Mutating a Minibinder Against a Polyketide Cyclase

The target was a polyketide cyclase from unclassified Chloroflexota.

Target sequence: MAKVQLRKIVKAPIEKVVEYFGNSEQYLGTQSDPGVSRKIISRKENEMIVEEERDAGRRRLKTTQRIVLRLPHRVETEVIDGLAKGSKSTTSFEAVPEGTSVTYTTDVKFGGMAGKVLGRLGKPLLKKMMEEEMEAAAEKARKYLEGEQ

Starting binder sequence: MSRREMLRRAREAVREFRRMLESGEASEESLDQQYEYVERLERYLERHDGPEYAELKRLARRYLERYRAR

Structure prediction before any mutation:
């Protein structure tokens, strides 16, 4: 289990920030990774089910995520099937004098035999890698939101 | 965590992936999870400069390709 939290100030009005993160197709499109495909398999007013597939040659590694919109306050995501099932994240928004404070929180679960393989030695590295990934993703969102101003 | 300690842990993760691929004893779930971990690690190593990062990235990529060819 690895928990990471990051806070960024985005120099944009909270309404614009909330619109960006609340539009899951647009947000997910700006966060695309090579070799990863995402498909919305269910959509309701405030909930989406997204299937993510990573091409691993002869295997396709799938995860299923549930995204819950609790706008204007936050977006919640949970991995409900696949590797890291039970992992949760939240992106929260607060208006501040400088613009919008965005808080990213992620709690990654690695269970079963795979959890044993990661062990004591693997968790600190995983946390470090997750921190850098979250920084990169948050910076990408900040640049997009501030560049569109 | 220091750069030296991070590299040591990264090397061990890649070696463990190799051992899992070569032995065939790991469950498919364990191997899939180690693959995803090493793939994430390869991207991390790519973002850093230095001969130690470059060497380990090449090793990680080798075993990732081996997994994909199974």
């Amino acid at each position: 289990m690895a928990k990471v939290q990051l806070r960024k100030i985005v120099k944009a009005p909270i309404e614009k920030v909330v619109e960006y993160f609340g539009n899951s197709e647009q947000y997910l499109g700006t966060q695309s990774d090579p070799g990863v495909s995402r498909k919305i398999i269910s959509r309701k007013e405030n909930e989406m089910i997204v299937e993510e597939e990573r091409d691993a040659g002869r295997r396709r590694l799938k995860t299923t995520q549930r995204i819950v919109l609790r706008l204007p306050h936050r977006v919640e995501t949970e991995v409900i099937d696949g590797l890291a099932k039970g992992s949760k994240s939240t992106t929260s928004f607060e208006a501040v004098p400088e613009g919008t404070s965005v808080t990213y929180t992620t709690d990654v679960k690695f269970g079963g035999m795979a959890g044993k393989v990661l062990g004591r030695l693997g968790k600190p590295l995983l946390k470090k890698m997750m921190e850098e990934e979250m920084e990169a993703a948050a910076e990408k969102a900040r640049k997009y939101l501030e560049g569109e101003q | 965590m220091s750069r030296r300690e991070m590299l040591r842990r990264a090397r061990e993760a890649v070696r463990e992936f190799r051992r899992m691929l070569e032995s065939g004893e790991a469950s498919e779930e364990s191997l899939d999870q180690q693959y995803e971990y090493v793939e994430r690690l390869e991207r991390y190593l790519e973002r850093h400069d230095g001969p130690e990062y470059a060497e380990l990235k090449r090793l990680a990529r080798r075993y990732l390709e081996r997994y994909r060819a199974r």

All structures were computed rather than measured, and every statement about binding is a prediction based on how the modeled interface scored.

The first trial, R43K + R70M, scored level with the starting design, which remained the baseline. In the binder's second helix, Lys43 kept a positive charge near the target's Arg54, just as Arg43 had. At the binder's C terminus, Met70 preserved a backbone hydrogen bond to the target's Arg58 and added contact with that residue, to no evident benefit.

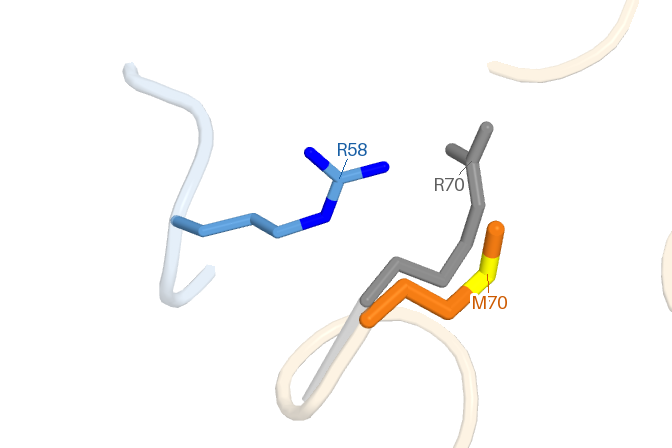
R70M beside the target's Arg58, with the old side chain in gray, the new one in orange and target residues in blue. Only one of the repeated predictions is pictured each time, with dashes for its possible hydrogen bonds; a bond that most other predictions lack is treated as absent in the text.

Y67W + R70Q scored below the baseline. Tyr67, in the binder's third helix, had hydrogen-bonded to the target's Arg59, whereas the larger tryptophan lay against Arg59 and Ala56. Gln70 touched the target's Arg58 but lacked the backbone hydrogen bond. This trial alone could not apportion the loss between the mutations.

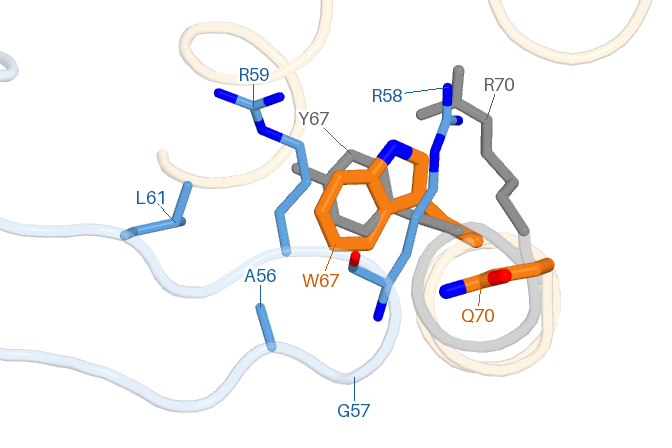
Y67W + R70Q near target residues Ala56 to Arg59 and Leu61.

R68N also fell below the baseline. Arg68, in the third helix, had rested against the target's Ala56 and Gly57 and formed a backbone-to-backbone hydrogen bond with Arg58. Asparagine retained only the Gly57 contact. A side chain can influence where its own backbone settles, and the shorter residue may have seated this end of the binder less well.

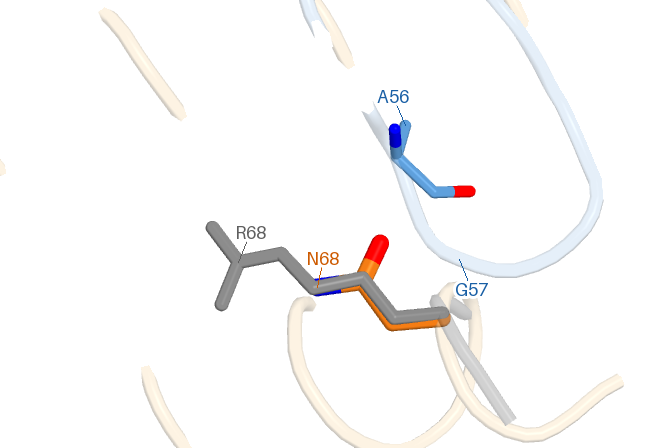
R68N with the target's Ala56 and Gly57.

With E36D, the score was essentially unchanged. Like the glutamate before it, Asp36 in the second helix touched the target's Leu83, and it also formed a salt bridge with Arg54. Either acid appeared to suit this position, but the new ion pair brought no net gain and the mutation was not kept.

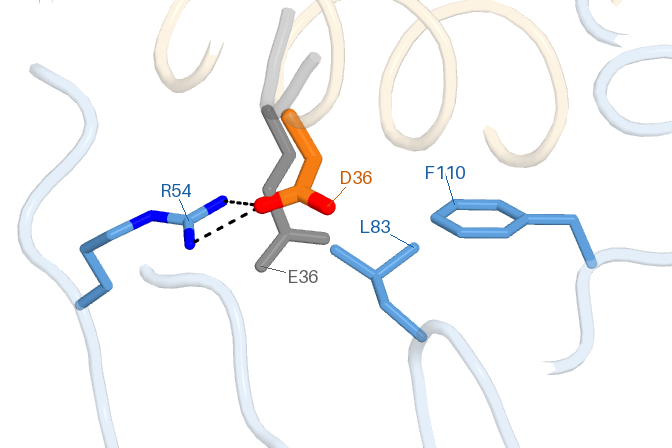
E36D among the target's Arg54, Leu83 and Phe110.

Y67E scored far below the baseline. No reliable bound structure emerged to replace the one in which Tyr67 hydrogen-bonded to the target's Arg59. An acid might seem a natural partner for arginine, but the result suggested that the aromatic ring mattered more, whether for covering the target or for supporting the binder's own fold.

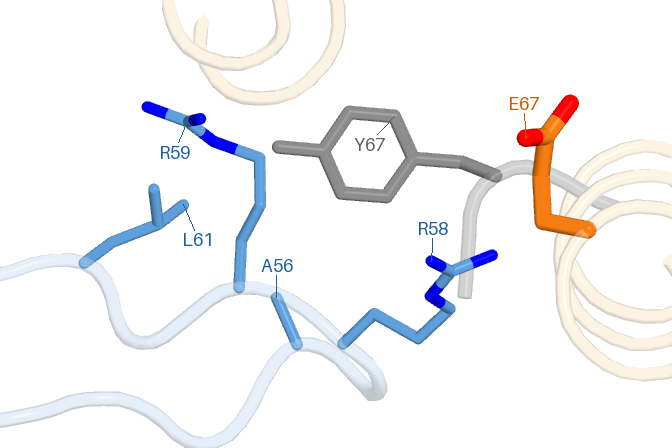
Y67E laid onto the earlier pose, near the target's Ala56, Arg58, Arg59 and Leu61.

E36D + Y44R likewise landed far below the baseline, and the binder could not be placed with confidence. Since E36D alone had been neutral, suspicion fell on Y44R. Tyr44, in the second helix, had lain across the target's Lys128, Met129 and Glu132. Arginine probably covered this helical surface poorly, while also bringing a positive charge toward Lys128.

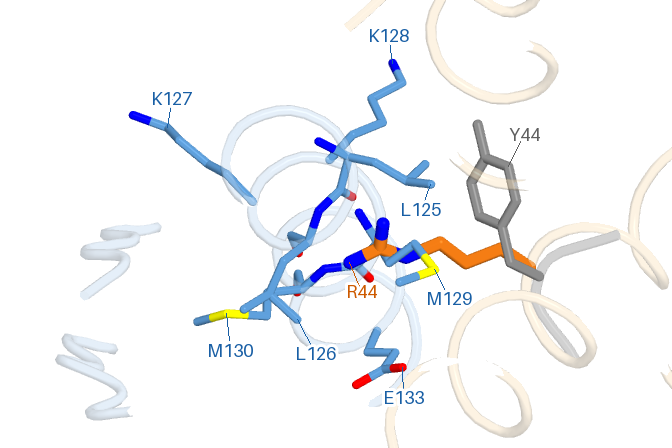
Y44R laid onto the earlier pose, beside target residues Leu125 to Met130 and Glu133.

The pair R40S + Y44A came in far below the baseline, again without a dependable model of the complex. One turn from Tyr44, the binder's Arg40 had contacted the target's Met129 and formed a salt bridge with Glu133. Shortening both side chains presumably stripped away much of the contact with this target helix, although their separate costs were unknown.

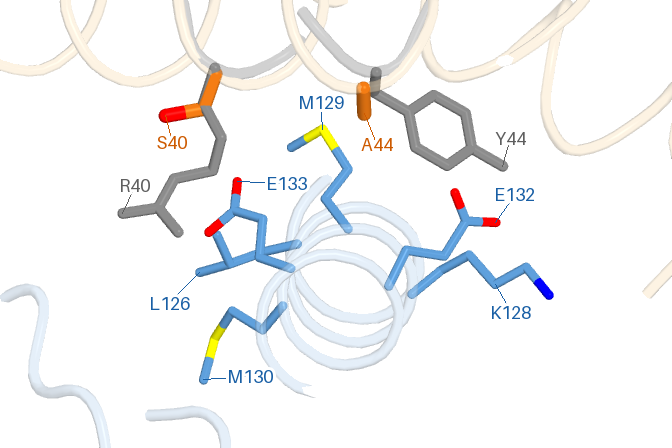
R40S + Y44A laid onto the earlier pose, facing the target's Lys128, Met129, Glu132, Glu133 and neighbors.

R8I made no appreciable difference to the score. Arg8, in the binder's first helix, had only grazed the target's Leu121, and isoleucine made no consistent contact at all. A hydrophobic side chain apparently offered little where it did not reach the target.

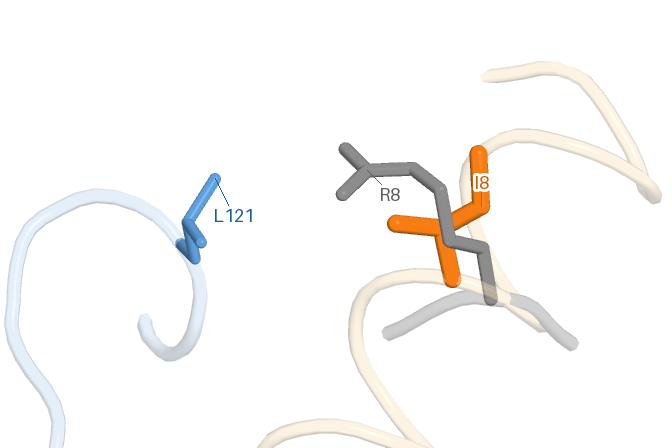
R8I and the target's Leu121.

Y67F scored on a par with the baseline. Removing the hydroxyl abolished the hydrogen bond to the target's Arg59, but the ring lay against Arg59 and Ala56. That bond was therefore dispensable in the model. Together with Y67E, this pointed to the ring as the useful part of the binder's Tyr67, which was left in place.

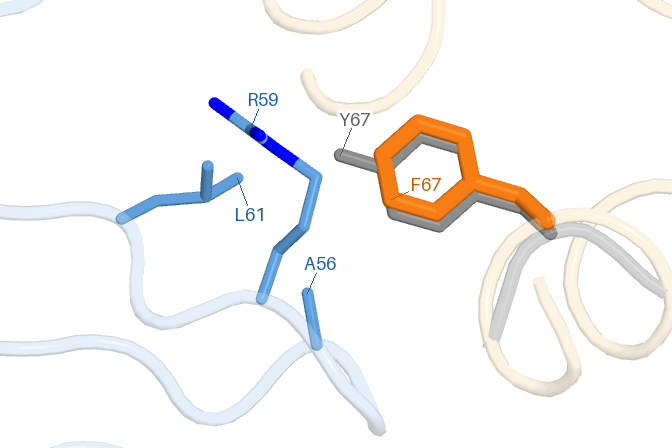
Y67F with the target's Ala56, Arg59 and Leu61.

For A10R + E29D, the score dropped far below the baseline. Ala10 in the first helix had only brushed the target's Leu125, and Glu29 in the second had only brushed Leu83. The variant gave no trustworthy pose, and such faint contacts did not explain why. Crowding by the much larger arginine was one untested possibility.

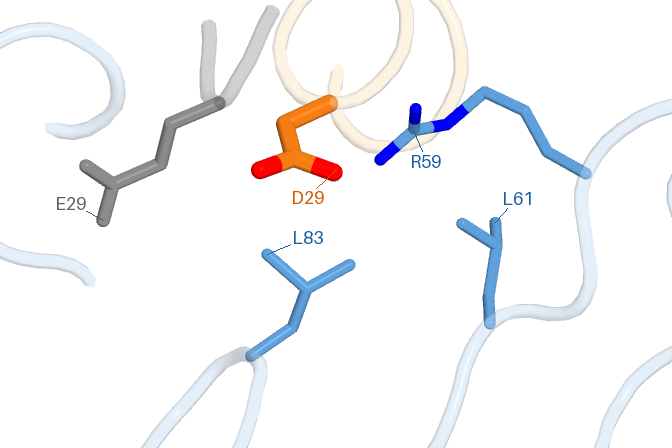
E29D laid onto the earlier pose, near the target's Arg59, Leu61 and Leu83.

Y44F scored above the baseline and replaced it. Phenylalanine kept the tyrosine's contacts with the target's Lys128, Met129 and Glu132 and added one with Leu125. Leucine, methionine and the hydrocarbon portions of the charged side chains offered a largely nonpolar surface, which plausibly favored a ring without a hydroxyl. The same preference fit the poor showing of the variants carrying arginine or alanine here.

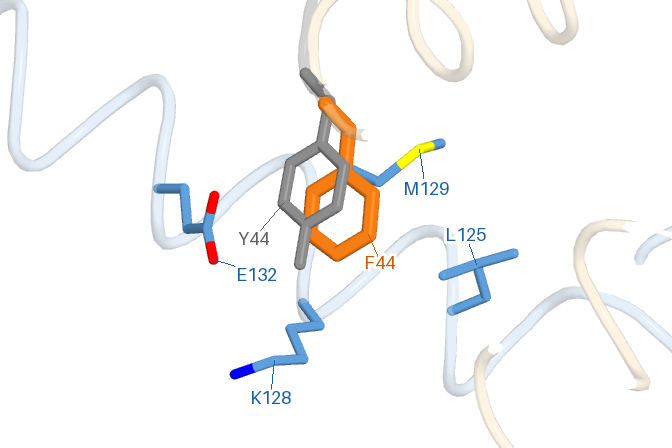
Y44F against the target's Leu125, Lys128, Met129 and Glu132.

R70Q, tried alone, matched the new baseline and was not adopted. Gln70 kept the backbone hydrogen bond to the target's Arg58, an interaction that needs no particular side chain. This suggested that the earlier loss with Y67W + R70Q owed more to the bulky tryptophan, although the baseline had changed in between.

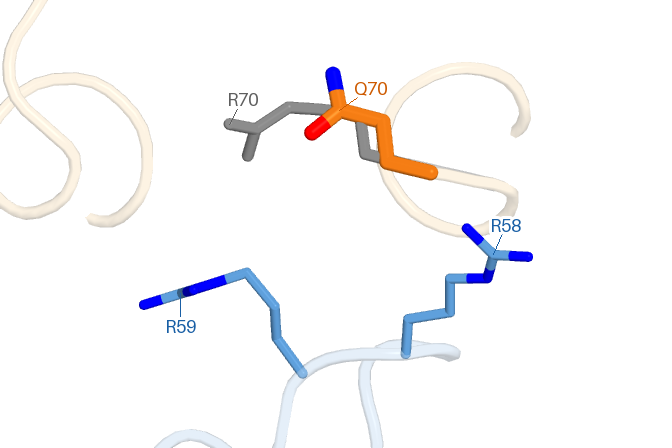
R70Q beside the target's Arg58 and Arg59.

S30D + H48R rose above the baseline, and both mutations were carried forward. Ser30, in the second helix, had scarcely reached the target's Met113 and Ala114. Asp30 contacted Gly112 and Met113 and hydrogen-bonded to the Met113 backbone. It sat at the start of a target helix, where exposed backbone NH groups commonly welcome a carboxylate. In the loop after the binder's second helix, Arg48 replaced the histidine's hydrogen bond to the target's Glu132 with a salt bridge, though it also approached the like-charged Lys128. Either mutation, or both, could have supplied the gain.

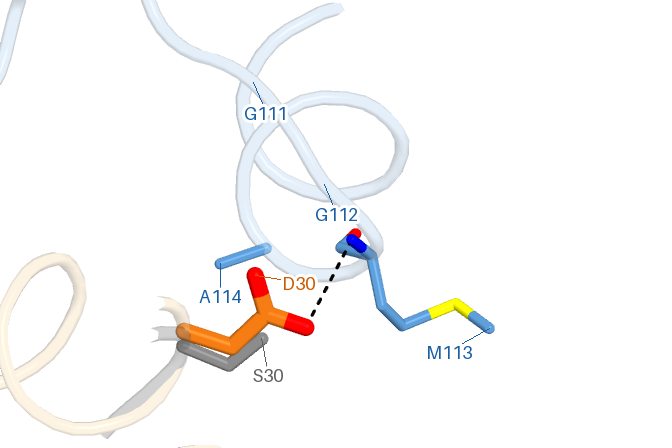
S30D with the target's Gly111, Gly112, Met113 and Ala114.

R9Q left the score about where it was. In the first helix, Arg9 had hydrogen-bonded to the backbone of the target's Leu121 and touched Pro124 and Leu125. Gln9 instead touched Leu125 and bonded to its backbone. Elsewhere, the binder's Met20 and Gln33 gained contacts with the target's Val117 and Leu118, respectively, while Asp30 lost its Gly112 contact and its hydrogen bond to Met113. These shifts may have offset one another, and Arg9 was retained.

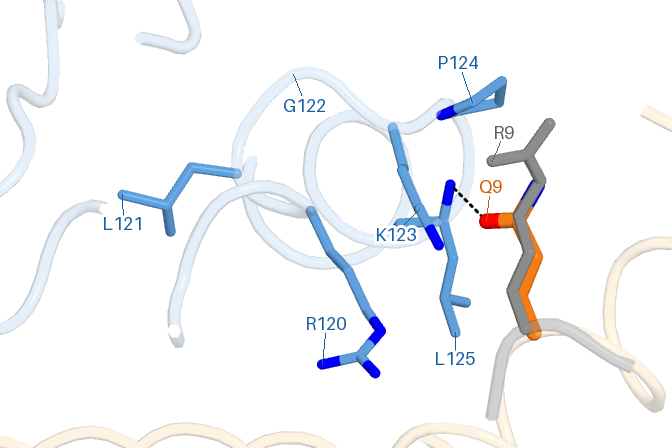
R9Q alongside target residues Arg120 to Leu125.

D32W + E36Q scored far below the baseline and yielded no credible bound arrangement. In the baseline, these acids of the second helix had formed salt bridges, Asp32 with the target's Arg59 and Glu36 with Arg54. Both had touched the target's Leu83, and Asp32 had also touched Leu61. The mutations removed both negative charges and introduced a large ring, so lost attraction, crowding or both could have been responsible.

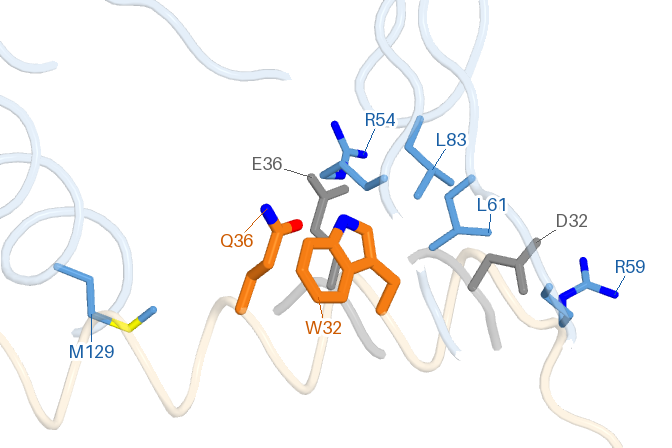
D32W + E36Q laid onto the earlier pose, among the target's Arg54, Arg59, Leu61, Leu83 and Met129.

Q34M scored far above the baseline and became the new one. Gln34, in the second helix, had made only marginal contact with the target's Ala114, whereas methionine settled against it. A flexible nonpolar chain is a better match for alanine's methyl group than a polar amide is. The binder's first helix also changed partners: Met6 gained contact with the target's Pro124, and Arg9 and Glu12 with Leu121. Meanwhile, Met1 left the target's Leu125, and Arg9 lost its Pro124 contact and its hydrogen bond to Leu121. The Ala114 contact alone seemed too modest to explain so large a gain, and a broader reseating may have contributed.

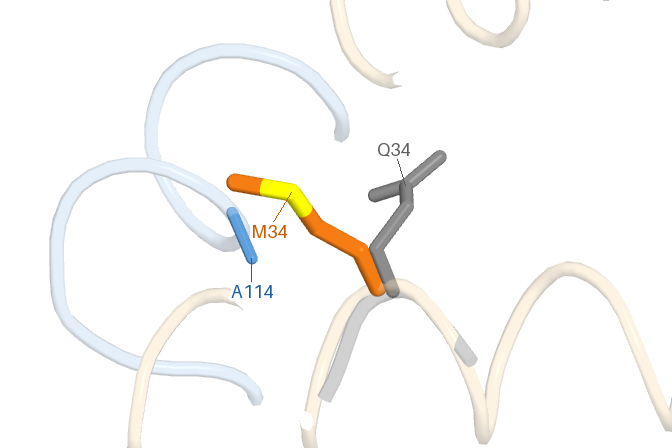
Q34M and the target's Ala114.

E29H scored much the same as the baseline and was set aside. Glu29 had no persistent target contact in this design, while histidine reached the target's Leu83. The binder's Met6, Asp30 and Asp32 gained contacts too, but Ala13 and Phe17 lost theirs with the target's Leu121 and Ala114, and Glu16 lost its salt bridge to Arg120. Contacts seemed to have been redistributed without overall benefit.

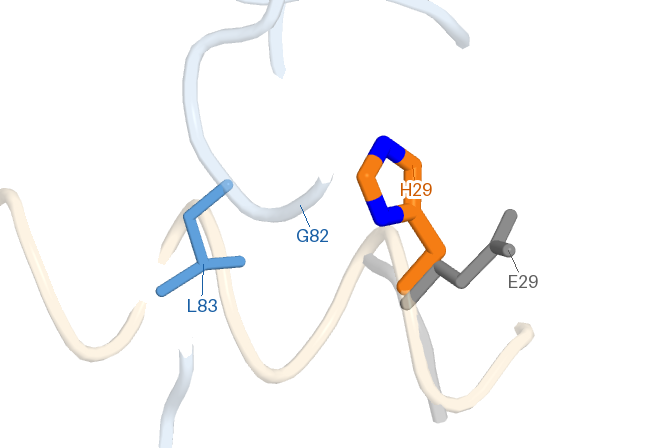
E29H near the target's Gly82 and Leu83.

M6D + R9W ended up below the baseline. Met6 had touched the target's Pro124 and Lys128, while Asp6 touched Leu125 and formed a salt bridge with Lys128. Trp9 extended the arginine's Leu121 contact to Gly122 and Leu125. Further along the binder's first helix, however, Ala13 lost the target's Leu121, and Phe17 lost Ala114 and Val117. The binder's Asp32, Gln33 and Met34 gained contacts. Disturbed nonpolar packing may have outweighed the additions, but similar losses had been tolerated with E29H, so the contacts gave only a partial explanation.

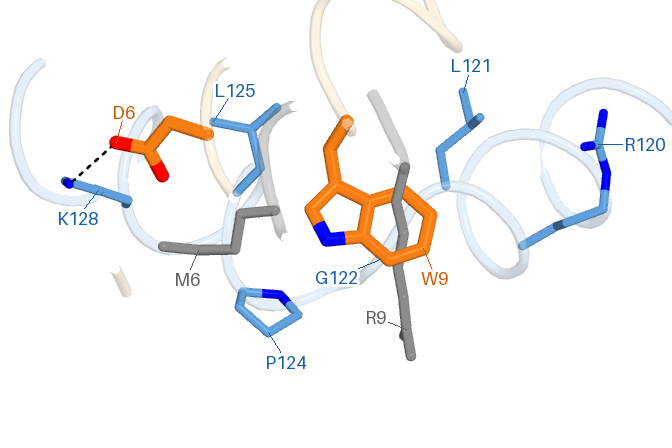
M6D + R9W facing the target's Arg120, Leu121, Gly122, Pro124, Leu125 and Lys128.

The best design overall carried S30D + Q34M + Y44F + H48R. It scored far above the starting design, and its interface was predicted with confidence.

Final binder sequence: MSRREMLRRAREAVREFRRMLESGEASEEDLDQMYEYVERLERFLERRDGPEYAELKRLARRYLERYRAR

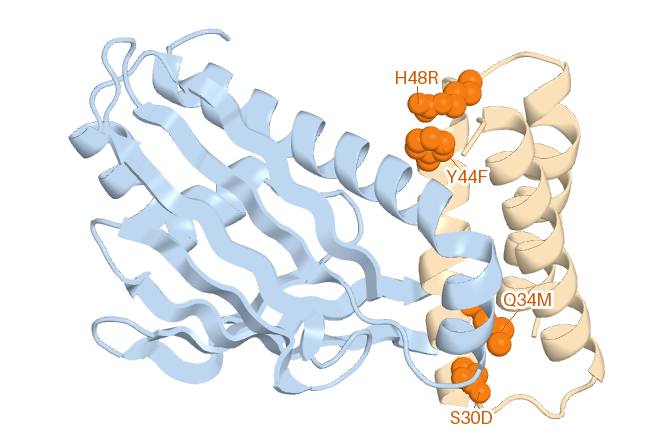
The final complex, with the target in pale blue, the binder in pale orange and side chains that differ from the start as orange spheres.

The predictions favored nonpolar coverage of the target's helical surface from Met113 to Met129. The clearest support was for binder Met34 against Ala114 and Phe44 against Leu125 and Met129, with binder Phe17, Tyr37 and Leu41 also covering this surface in the model. Complementary charges lay around it. Binder acids at 28 and 32 faced the target's Arg59, and those at 36 and 39 faced Arg54, while binder Arg40 and Arg48 met Glu133 and Glu132. Asp30 at the target's Met113 backbone was favored together with Arg48. Near the target's Ala56 and Gly57, the models preferred tyrosine or phenylalanine at binder position 67 and arginine over asparagine at 68, whereas positions 8, 43 and 70 tolerated the substitutions tried.

The changes to avoid, on these predictions, were removing the ring at 44 or 67, shortening residue 68, and the pairs D32W + E36Q, A10R + E29D, M6D + R9W and Y67W + R70Q. An added salt bridge or a larger side chain did not by itself ensure stronger predicted binding.